# Changing a Nanobody Against an Antidote Protein, Two Residues at a Time

The target is the addiction module antidote protein from Elstera, and the binder is a nanobody. Each chain is numbered sequentially from its first residue.

Target sequence: MTAPYDPADYLTTPGRIQALLEVSFEEEDAETNGYLVVGALNAIVRKRGVAEVAAAAGLNPTGLYKMLSPGRQPSIATVLRVMRALGYRLAPIRLGEAEDGAEHSQSDNDG

Starting nanobody, the first baseline: QVQLQESGGGLVQPGGSLRLSCAASGRTRGILSSSWFRQAPGKEREFVATAETSGGSTFYADSVQGRFTVSRDNAKNTVYLQMNSLKPEDTAVYYCAILQFRYDARFYEYWGQGTQVTVSS

Everything below, structures and binding outcomes alike, is computed; nothing has been measured in the laboratory.

## 1. R29N and F101K

Suppose R29N and F101K were introduced together into the binder. What would happen to its binding? It would probably weaken, and by a large margin, so the baseline stays as it is. In the baseline, R29 in CDR1 forms a salt bridge with the target's D29 and rests against its T32. F101 in CDR3 sits among the target's L20, G39, A40 and A43. The mutant has no reliable modelled pose, so its new contacts can't be read. A likely reason is charge: N29 is neutral and can't form the salt bridge, while K101 brings a charge to a mostly nonpolar patch. The pair doesn't show which mutation matters more.

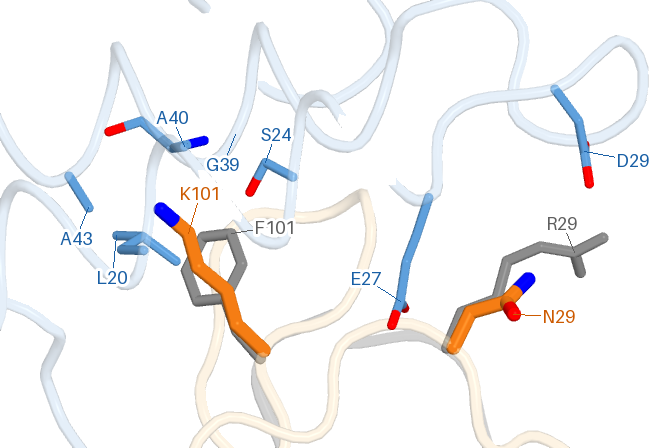
Close-up of R29N and F101K laid onto the earlier design's pose, with the old side chains in gray, the new ones in orange, and target residues including L20, D29, G39 and A40 in blue. Throughout, dashed lines are the polar contacts of just the one model drawn; only those that persist from model to model count as bonds in the text.

## 2. I31D and F107K

Would swapping the baseline for the I31D and F107K mutant improve our hit against the target? No, the prediction is a large setback, and neither mutation is kept. I31 in CDR1 only grazes the target's V23 and E27. F107 in CDR3 does more: it packs against the target's Y5, P7 and Y10, and its backbone hydrogen-bonds with the backbone of Y5. The mutant's pose can't be trusted, so what replaces these contacts is unknown. Lysine lacks phenylalanine's aromatic ring, which may cost packing here, but I31D could contribute too.

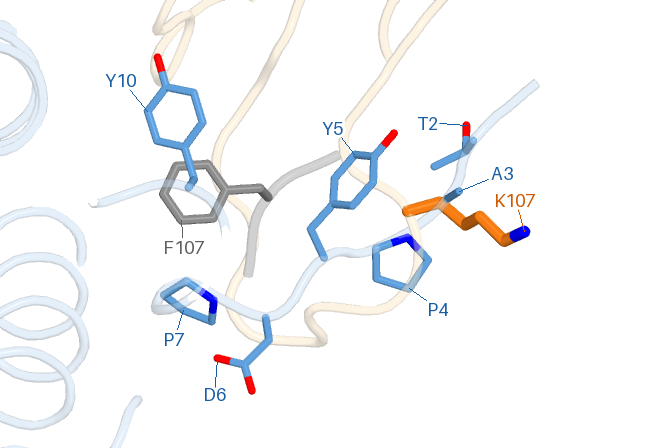
Close-up of F107K laid onto the earlier design's pose, with the target's Y5, P7 and Y10 among the residues drawn.

## 3. L32T and D104S

True or false: compared with the baseline, L32T plus D104S changes binding to the target very little. False; binding is predicted to deteriorate, and the baseline stands. L32 in CDR1 nestles against the target's Y10, L20 and V23, whereas D104 in CDR3 has only a marginal contact with P70. No dependable pose emerges for the mutant. Threonine is smaller and more polar than leucine, so it probably fills this greasy site less well, though the part played by D104S remains open.

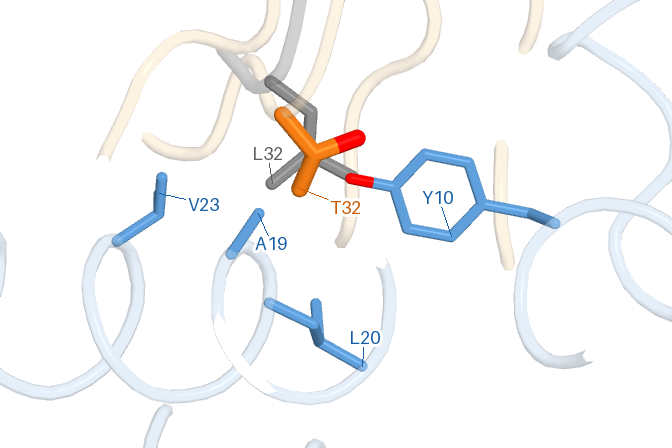
Close-up of L32T, with the target's Y10, A19, L20 and V23.

## 4. L32D and D104Y

Does the L32D and D104Y mutant outperform the baseline at binding? No, it is predicted to underperform by a wide margin, and both mutations are dropped. The same two positions are in play, with L32 again giving up its place beside the target's Y10, L20 and V23. The model again offers no firm pose. Aspartate puts a negative charge where leucine had nonpolar neighbors, a plausible source of the loss. D104Y changes at the same time, so its share can't be separated.

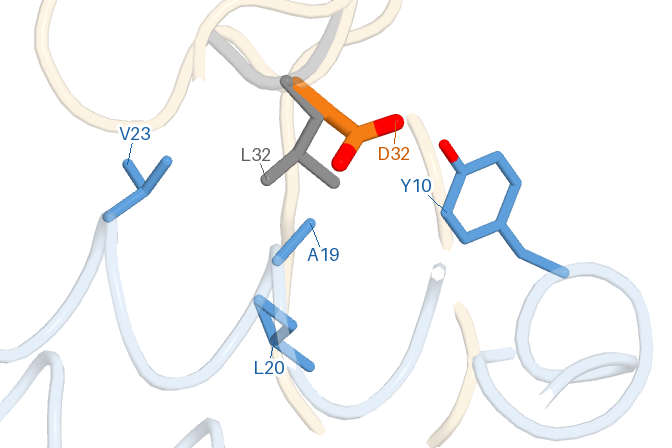
Close-up of L32D laid onto the earlier design's pose, with the target's Y10, A19, L20 and V23.

## 5. S33A and A105Q

Suppose S33A and A105Q were introduced into the binder. What would happen to its binding? It would likely improve, and both mutations go into the new baseline. Position 33 in CDR1 has no steady target contact before or after. In CDR3, A105 touches only the target's G39, while Q105 reaches both G39 and P70. Elsewhere, R29 gains a salt bridge with the target's E27, but G30 loses its backbone hydrogen bond to E27 and Y103 loses its packing on Y35. The longer side chain at 105 may help by covering more surface, although the pair was tested only together.

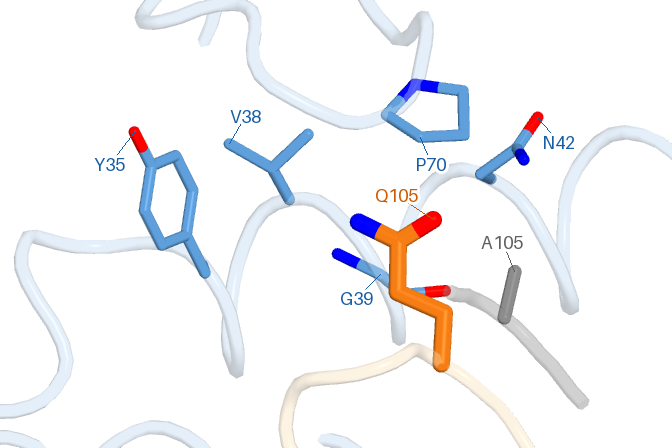
Close-up of A105Q, with the target's Y35, V38, G39, N42 and P70.

## 6. A97L and Y103R

Would swapping the baseline for the A97L and Y103R mutant improve our hit against the target? No, a large setback is expected, and the baseline is unchanged. A97 in CDR3 has no steady contact with the target. Y103, also in CDR3, packs against the target's L36. The mutant gives no pose worth interpreting. Arginine's charge may suit a leucine neighbor poorly, but A97L could equally be at fault.

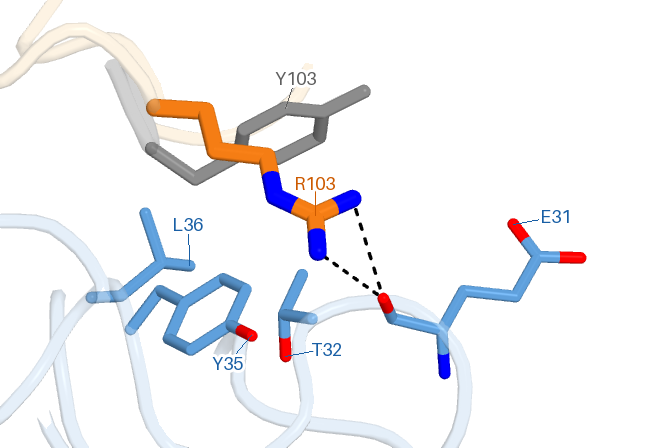
Close-up of Y103R, with the target's E31, T32, Y35 and L36.

## 7. R29K and G55Q

True or false: compared with the baseline, R29K plus G55Q changes binding to the target very little. True, according to the prediction, and the baseline is kept. R29 packs on the target's E27 and forms salt bridges with E27 and D29. K29 keeps the packing and the D29 salt bridge, and its side chain hydrogen-bonds to the backbone of E27. In CDR2, G55 has no steady contact, while Q55 hydrogen-bonds to the backbone of the target's G15. Keeping a positive charge at 29 probably explains much of the similarity.

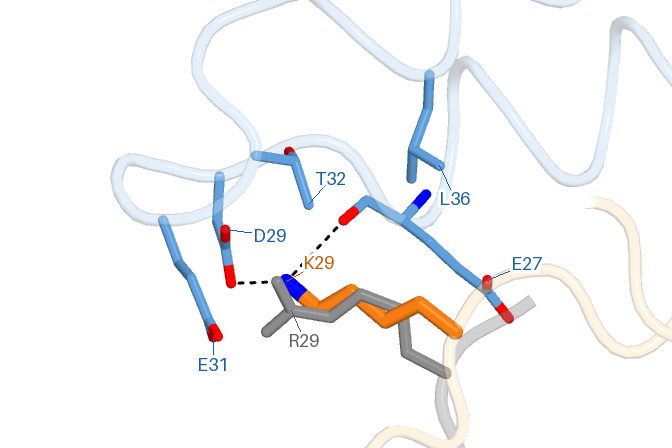
Close-up of R29K, with the target's E27, D29, E31, T32 and L36.

## 8. A97G and L99F

Does the A97G and L99F mutant outperform the baseline at binding? No, it is predicted to underperform badly, and neither mutation is adopted. A97 still has no steady target contact. L99 in CDR3 packs against the target's Y5 and Y10. The mutant's pose is too uncertain to show where F99 goes. Phenylalanine is nonpolar too, so polarity doesn't account for the loss, and the contacts don't reveal what does.

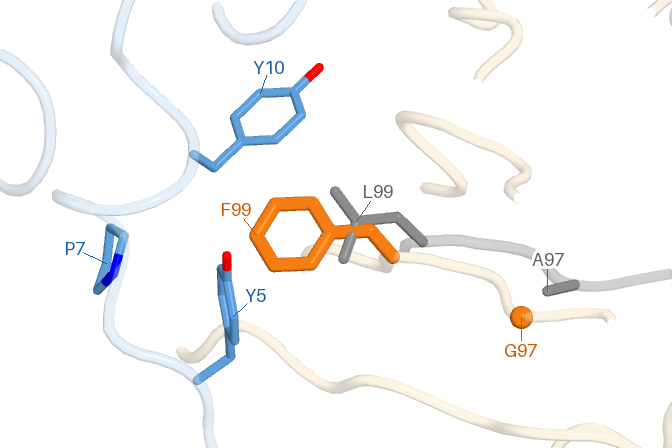
Close-up of L99F and A97G, with the target's Y5, P7 and Y10.

## 9. A97S and F107H

Suppose A97S and F107H were introduced into the binder. What would happen to its binding? It would probably weaken, so the baseline carries on. Position 97 remains without a steady target contact. F107 packs on the target's P7 and L20; H107 instead meets Y5, D6 and P7 as the whole pose shifts. R29 gains a side-chain hydrogen bond to the backbone of E27, and Y103 packs on Y35, yet these gains don't rescue the prediction. Histidine is more polar than phenylalanine, which may matter now that the contact with L20 is gone.

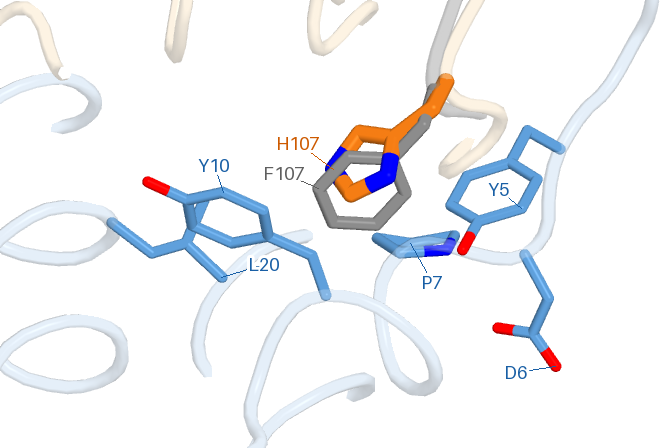
Close-up of F107H, with the target's Y5, D6, P7, Y10 and L20.

## 10. E109L and Y110V

Would swapping the baseline for the E109L and Y110V mutant improve our hit against the target? Yes, an improvement is predicted, and both mutations are carried forward. Both residues lie late in CDR3. E109 packs on the target's Y5; L109 does the same and adds a backbone-to-backbone hydrogen bond with A3. Y110 has no steady contact, whereas V110 packs on T2. The side chain of Q105 also gains a hydrogen bond to the backbone of G71. Trading a charged side chain for a nonpolar one may suit the contact with Y5, but the pair shares the credit.

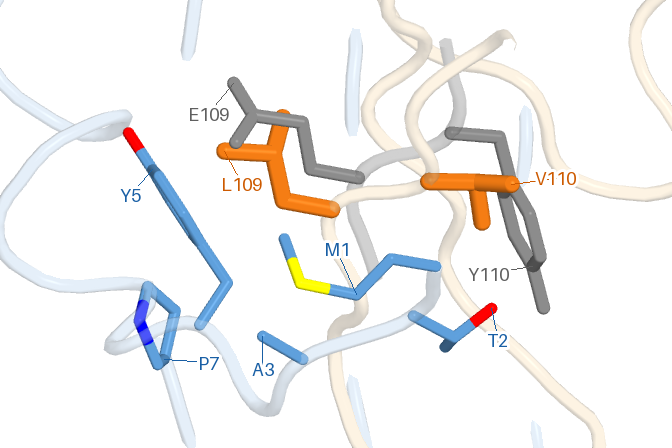
Close-up of E109L and Y110V, with the target's M1, T2, A3, Y5 and P7.

## 11. R102Y and F107M

True or false: compared with the baseline, R102Y plus F107M changes binding to the target very little. False; binding is predicted to deteriorate greatly, and the baseline remains. R102 in CDR3 lightly touches the target's T2 and L36, and Y102 keeps only the faint touch on L36. M107 retains the backbone hydrogen bond with Y5 and the packing on Y5, P7 and L20, gaining Y10 but losing A43. Elsewhere, R29 loses its salt bridge with E27. So much contact survives that the interface doesn't fully explain so large a drop.

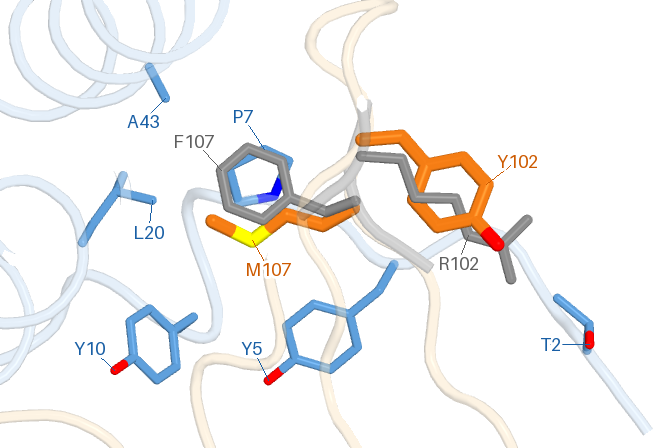
Close-up of F107M and R102Y, with target residues including Y5, P7, Y10, L20 and A43.

## 12. F107K and V110N

Does the F107K and V110N mutant outperform the baseline at binding? No, it is predicted to underperform by a large margin, and the baseline holds. F107 packs on the target's Y5, P7, L20 and A43 and shares a backbone hydrogen bond with Y5, while V110 packs on T2. With no trustworthy pose for the mutant, the replacement contacts are unknown. Both mutations exchange nonpolar side chains for polar or charged ones, a probable mismatch with this largely nonpolar surface.

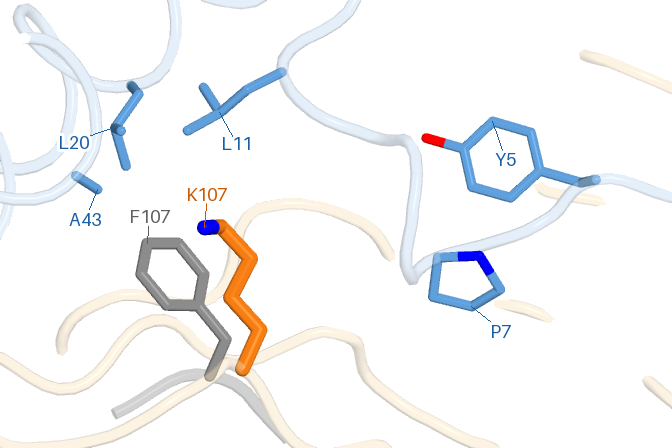
Close-up of F107K, with the target's Y5, P7, L11, L20 and A43.

## 13. F101P and Y103W

Suppose F101P and Y103W were introduced into the binder. What would happen to its binding? It would probably weaken severely, so neither mutation is kept. F101 packs on the target's L20, L36, G39 and A40; P101 holds on to L20 alone. Y103 packs on T32 and L36, but W103 makes only light contact with T32, Y35 and L36. New packing by E52 on R16 and by Q105 on P70 doesn't offset this. Proline is smaller than phenylalanine, which fits the thinner contact at 101.

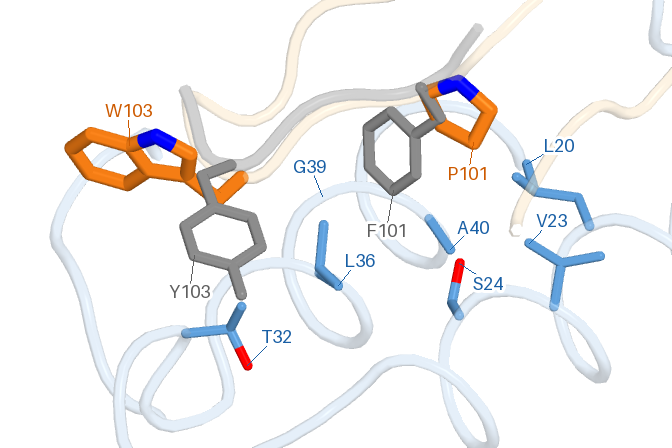
Close-up of F101P and Y103W, with target residues including L20, T32, L36, G39 and A40.

## 14. G30A and Y103P

Would swapping the baseline for the G30A and Y103P mutant improve our hit against the target? Yes, an improvement is predicted, and both mutations join the baseline. G30 in CDR1 only skims the target's V23 and E27; A30 packs on L36, and its backbone hydrogen-bonds to E27. P103 keeps the tyrosine's packing on T32 and L36 and adds Y35. The pose also shifts: R27 and R29 both gain salt bridges with E31, while R29 gives up the one with E27. Those new charge pairs may help, but they can't be assigned to either mutation.

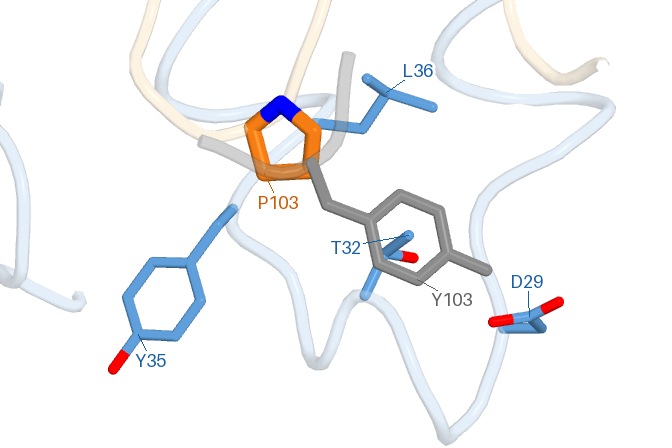
Close-up of Y103P, with the target's D29, T32, Y35 and L36.

## 15. S54R and Q105R

True or false: compared with the baseline, S54R plus Q105R changes binding to the target very little. False; binding is predicted to improve, and both mutations are carried forward. S54 in CDR2 packs on the target's A19. R54 keeps that contact, adds V23, and forms salt bridges with E22 and E26. Q105 already packs on G39, N42 and P70 and hydrogen-bonds to N42 and the backbone of L68. R105 packs on N42, S69 and P70, with side-chain hydrogen bonds to the backbones of L68 and S69. The positive charge at 54, facing two glutamates, is a likely contributor.

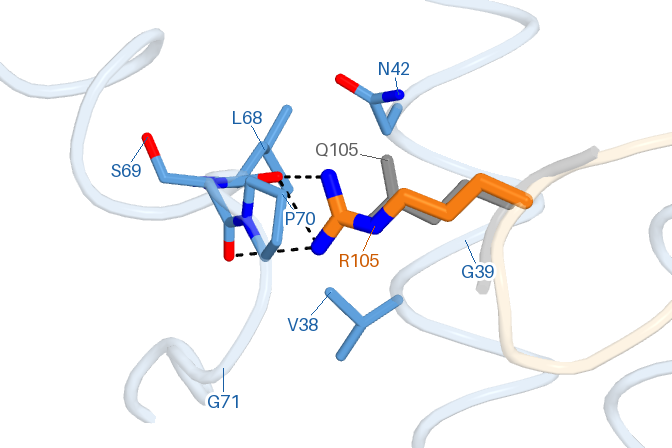
Close-up of Q105R, with target residues including N42, L68, S69 and P70.

## 16. R27T and L32F

Does the R27T and L32F mutant outperform the baseline at binding? No, it is predicted to underperform by a wide margin, and the baseline is retained. R27 in CDR1 has a salt bridge with the target's E31, but T27 has no steady contact. L32 packs on Y10, A19 and L20; F32 exchanges A19 for V23. A30 also loses its backbone hydrogen bond to E27, and F101 its packing on L20. Losing the positive charge at 27 probably hurts, though L32F may do so as well.

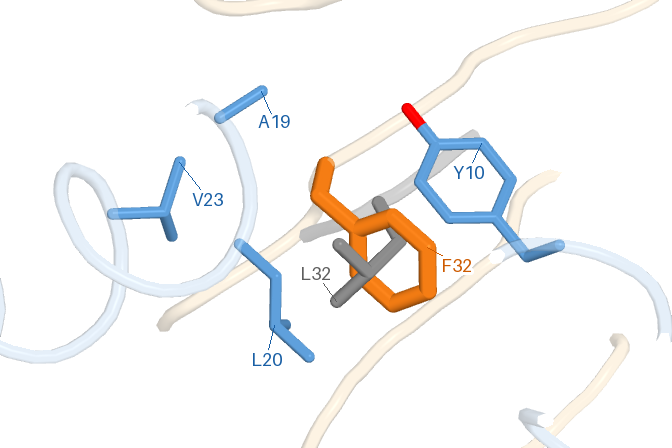
Close-up of L32F, with the target's Y10, A19, L20 and V23.

## 17. P103I and R105M

Suppose P103I and R105M were introduced into the binder. What would happen to its binding? Probably little change at all, so the baseline stays. I103 packs on the same target residues as P103: T32, Y35 and L36. M105 loses arginine's hydrogen bonds to the backbones of L68 and S69, but keeps the packing on N42, S69 and P70 and adds V38 and G39. Wider nonpolar packing may roughly compensate for the missing polar contacts.

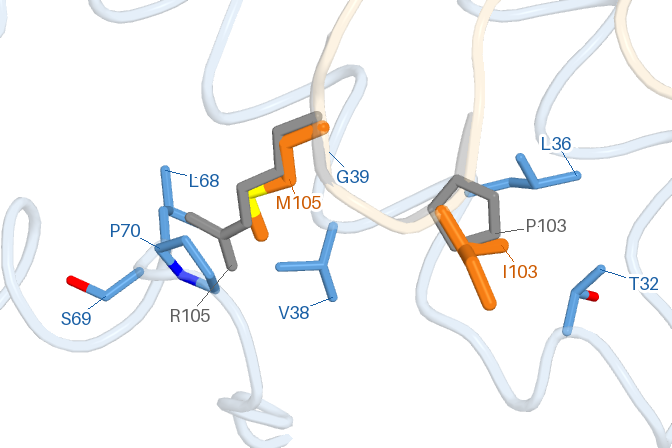
Close-up of R105M and P103I, with target residues including T32, L36, V38, G39, S69 and P70.

## The final design

The overall best is the baseline reached with S54R and Q105R. It carries G30A, S33A, S54R, Y103P, A105R, E109L and Y110V, and is predicted to bind far better than the starting nanobody.

Final nanobody: QVQLQESGGGLVQPGGSLRLSCAASGRTRAILASSWFRQAPGKEREFVATAETRGGSTFYADSVQGRFTVSRDNAKNTVYLQMNSLKPEDTAVYYCAILQFRPDRRFYLVWGQGTQVTVSS

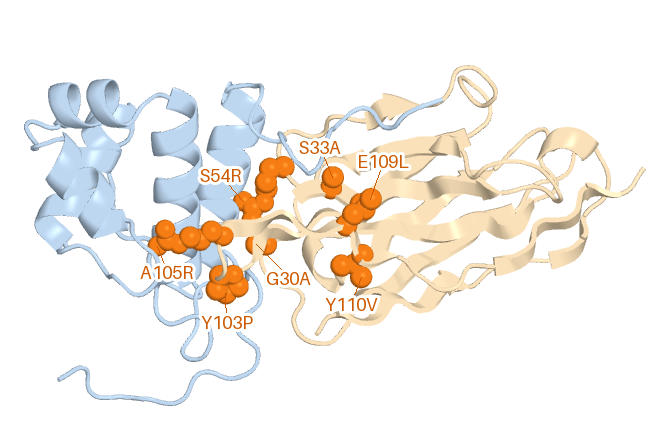
The whole final complex, with the target in pale blue, the binder in pale orange, and the side chains that differ from the start as orange spheres.

## What this target wants from a binder

The predictions favor a nonpolar core ringed by positive charge. In the core, binder positions 32, 101 and 107 carry much of the packing. Leucine is favored at 32, where threonine, aspartate and phenylalanine all appear in weaker mutants. Phenylalanine is favored at 101 over lysine or proline, and at 107 over lysine, histidine or methionine. L99 also belongs to this core, and the one mutant with phenylalanine there fares much worse. Every one of these changes came with a partner, so the blame is shared.

Around the core, the target's acidic residues favor arginines at binder positions 27, 29 and 54, facing E22, E26, D29 and E31. Lysine seems tolerable at 29; asparagine there appears only in a much weaker mutant.

The rim is more forgiving. Position 103 accepts proline or isoleucine beside the target's T32, Y35 and L36, while arginine and tryptophan appear in losing pairs. Position 105 favors a longer side chain than alanine, with arginine and methionine predicted to be about equal. Leucine at 109 and valine at 110 look favorable as a pair.

What to avoid, then, is charge or added polarity in the nonpolar core, and loss of positive charge opposite the acidic residues. Position 97 deserves caution too: leucine, glycine and serine all appear in weaker mutants, although A97 makes no steady target contact and the partner mutations may be responsible.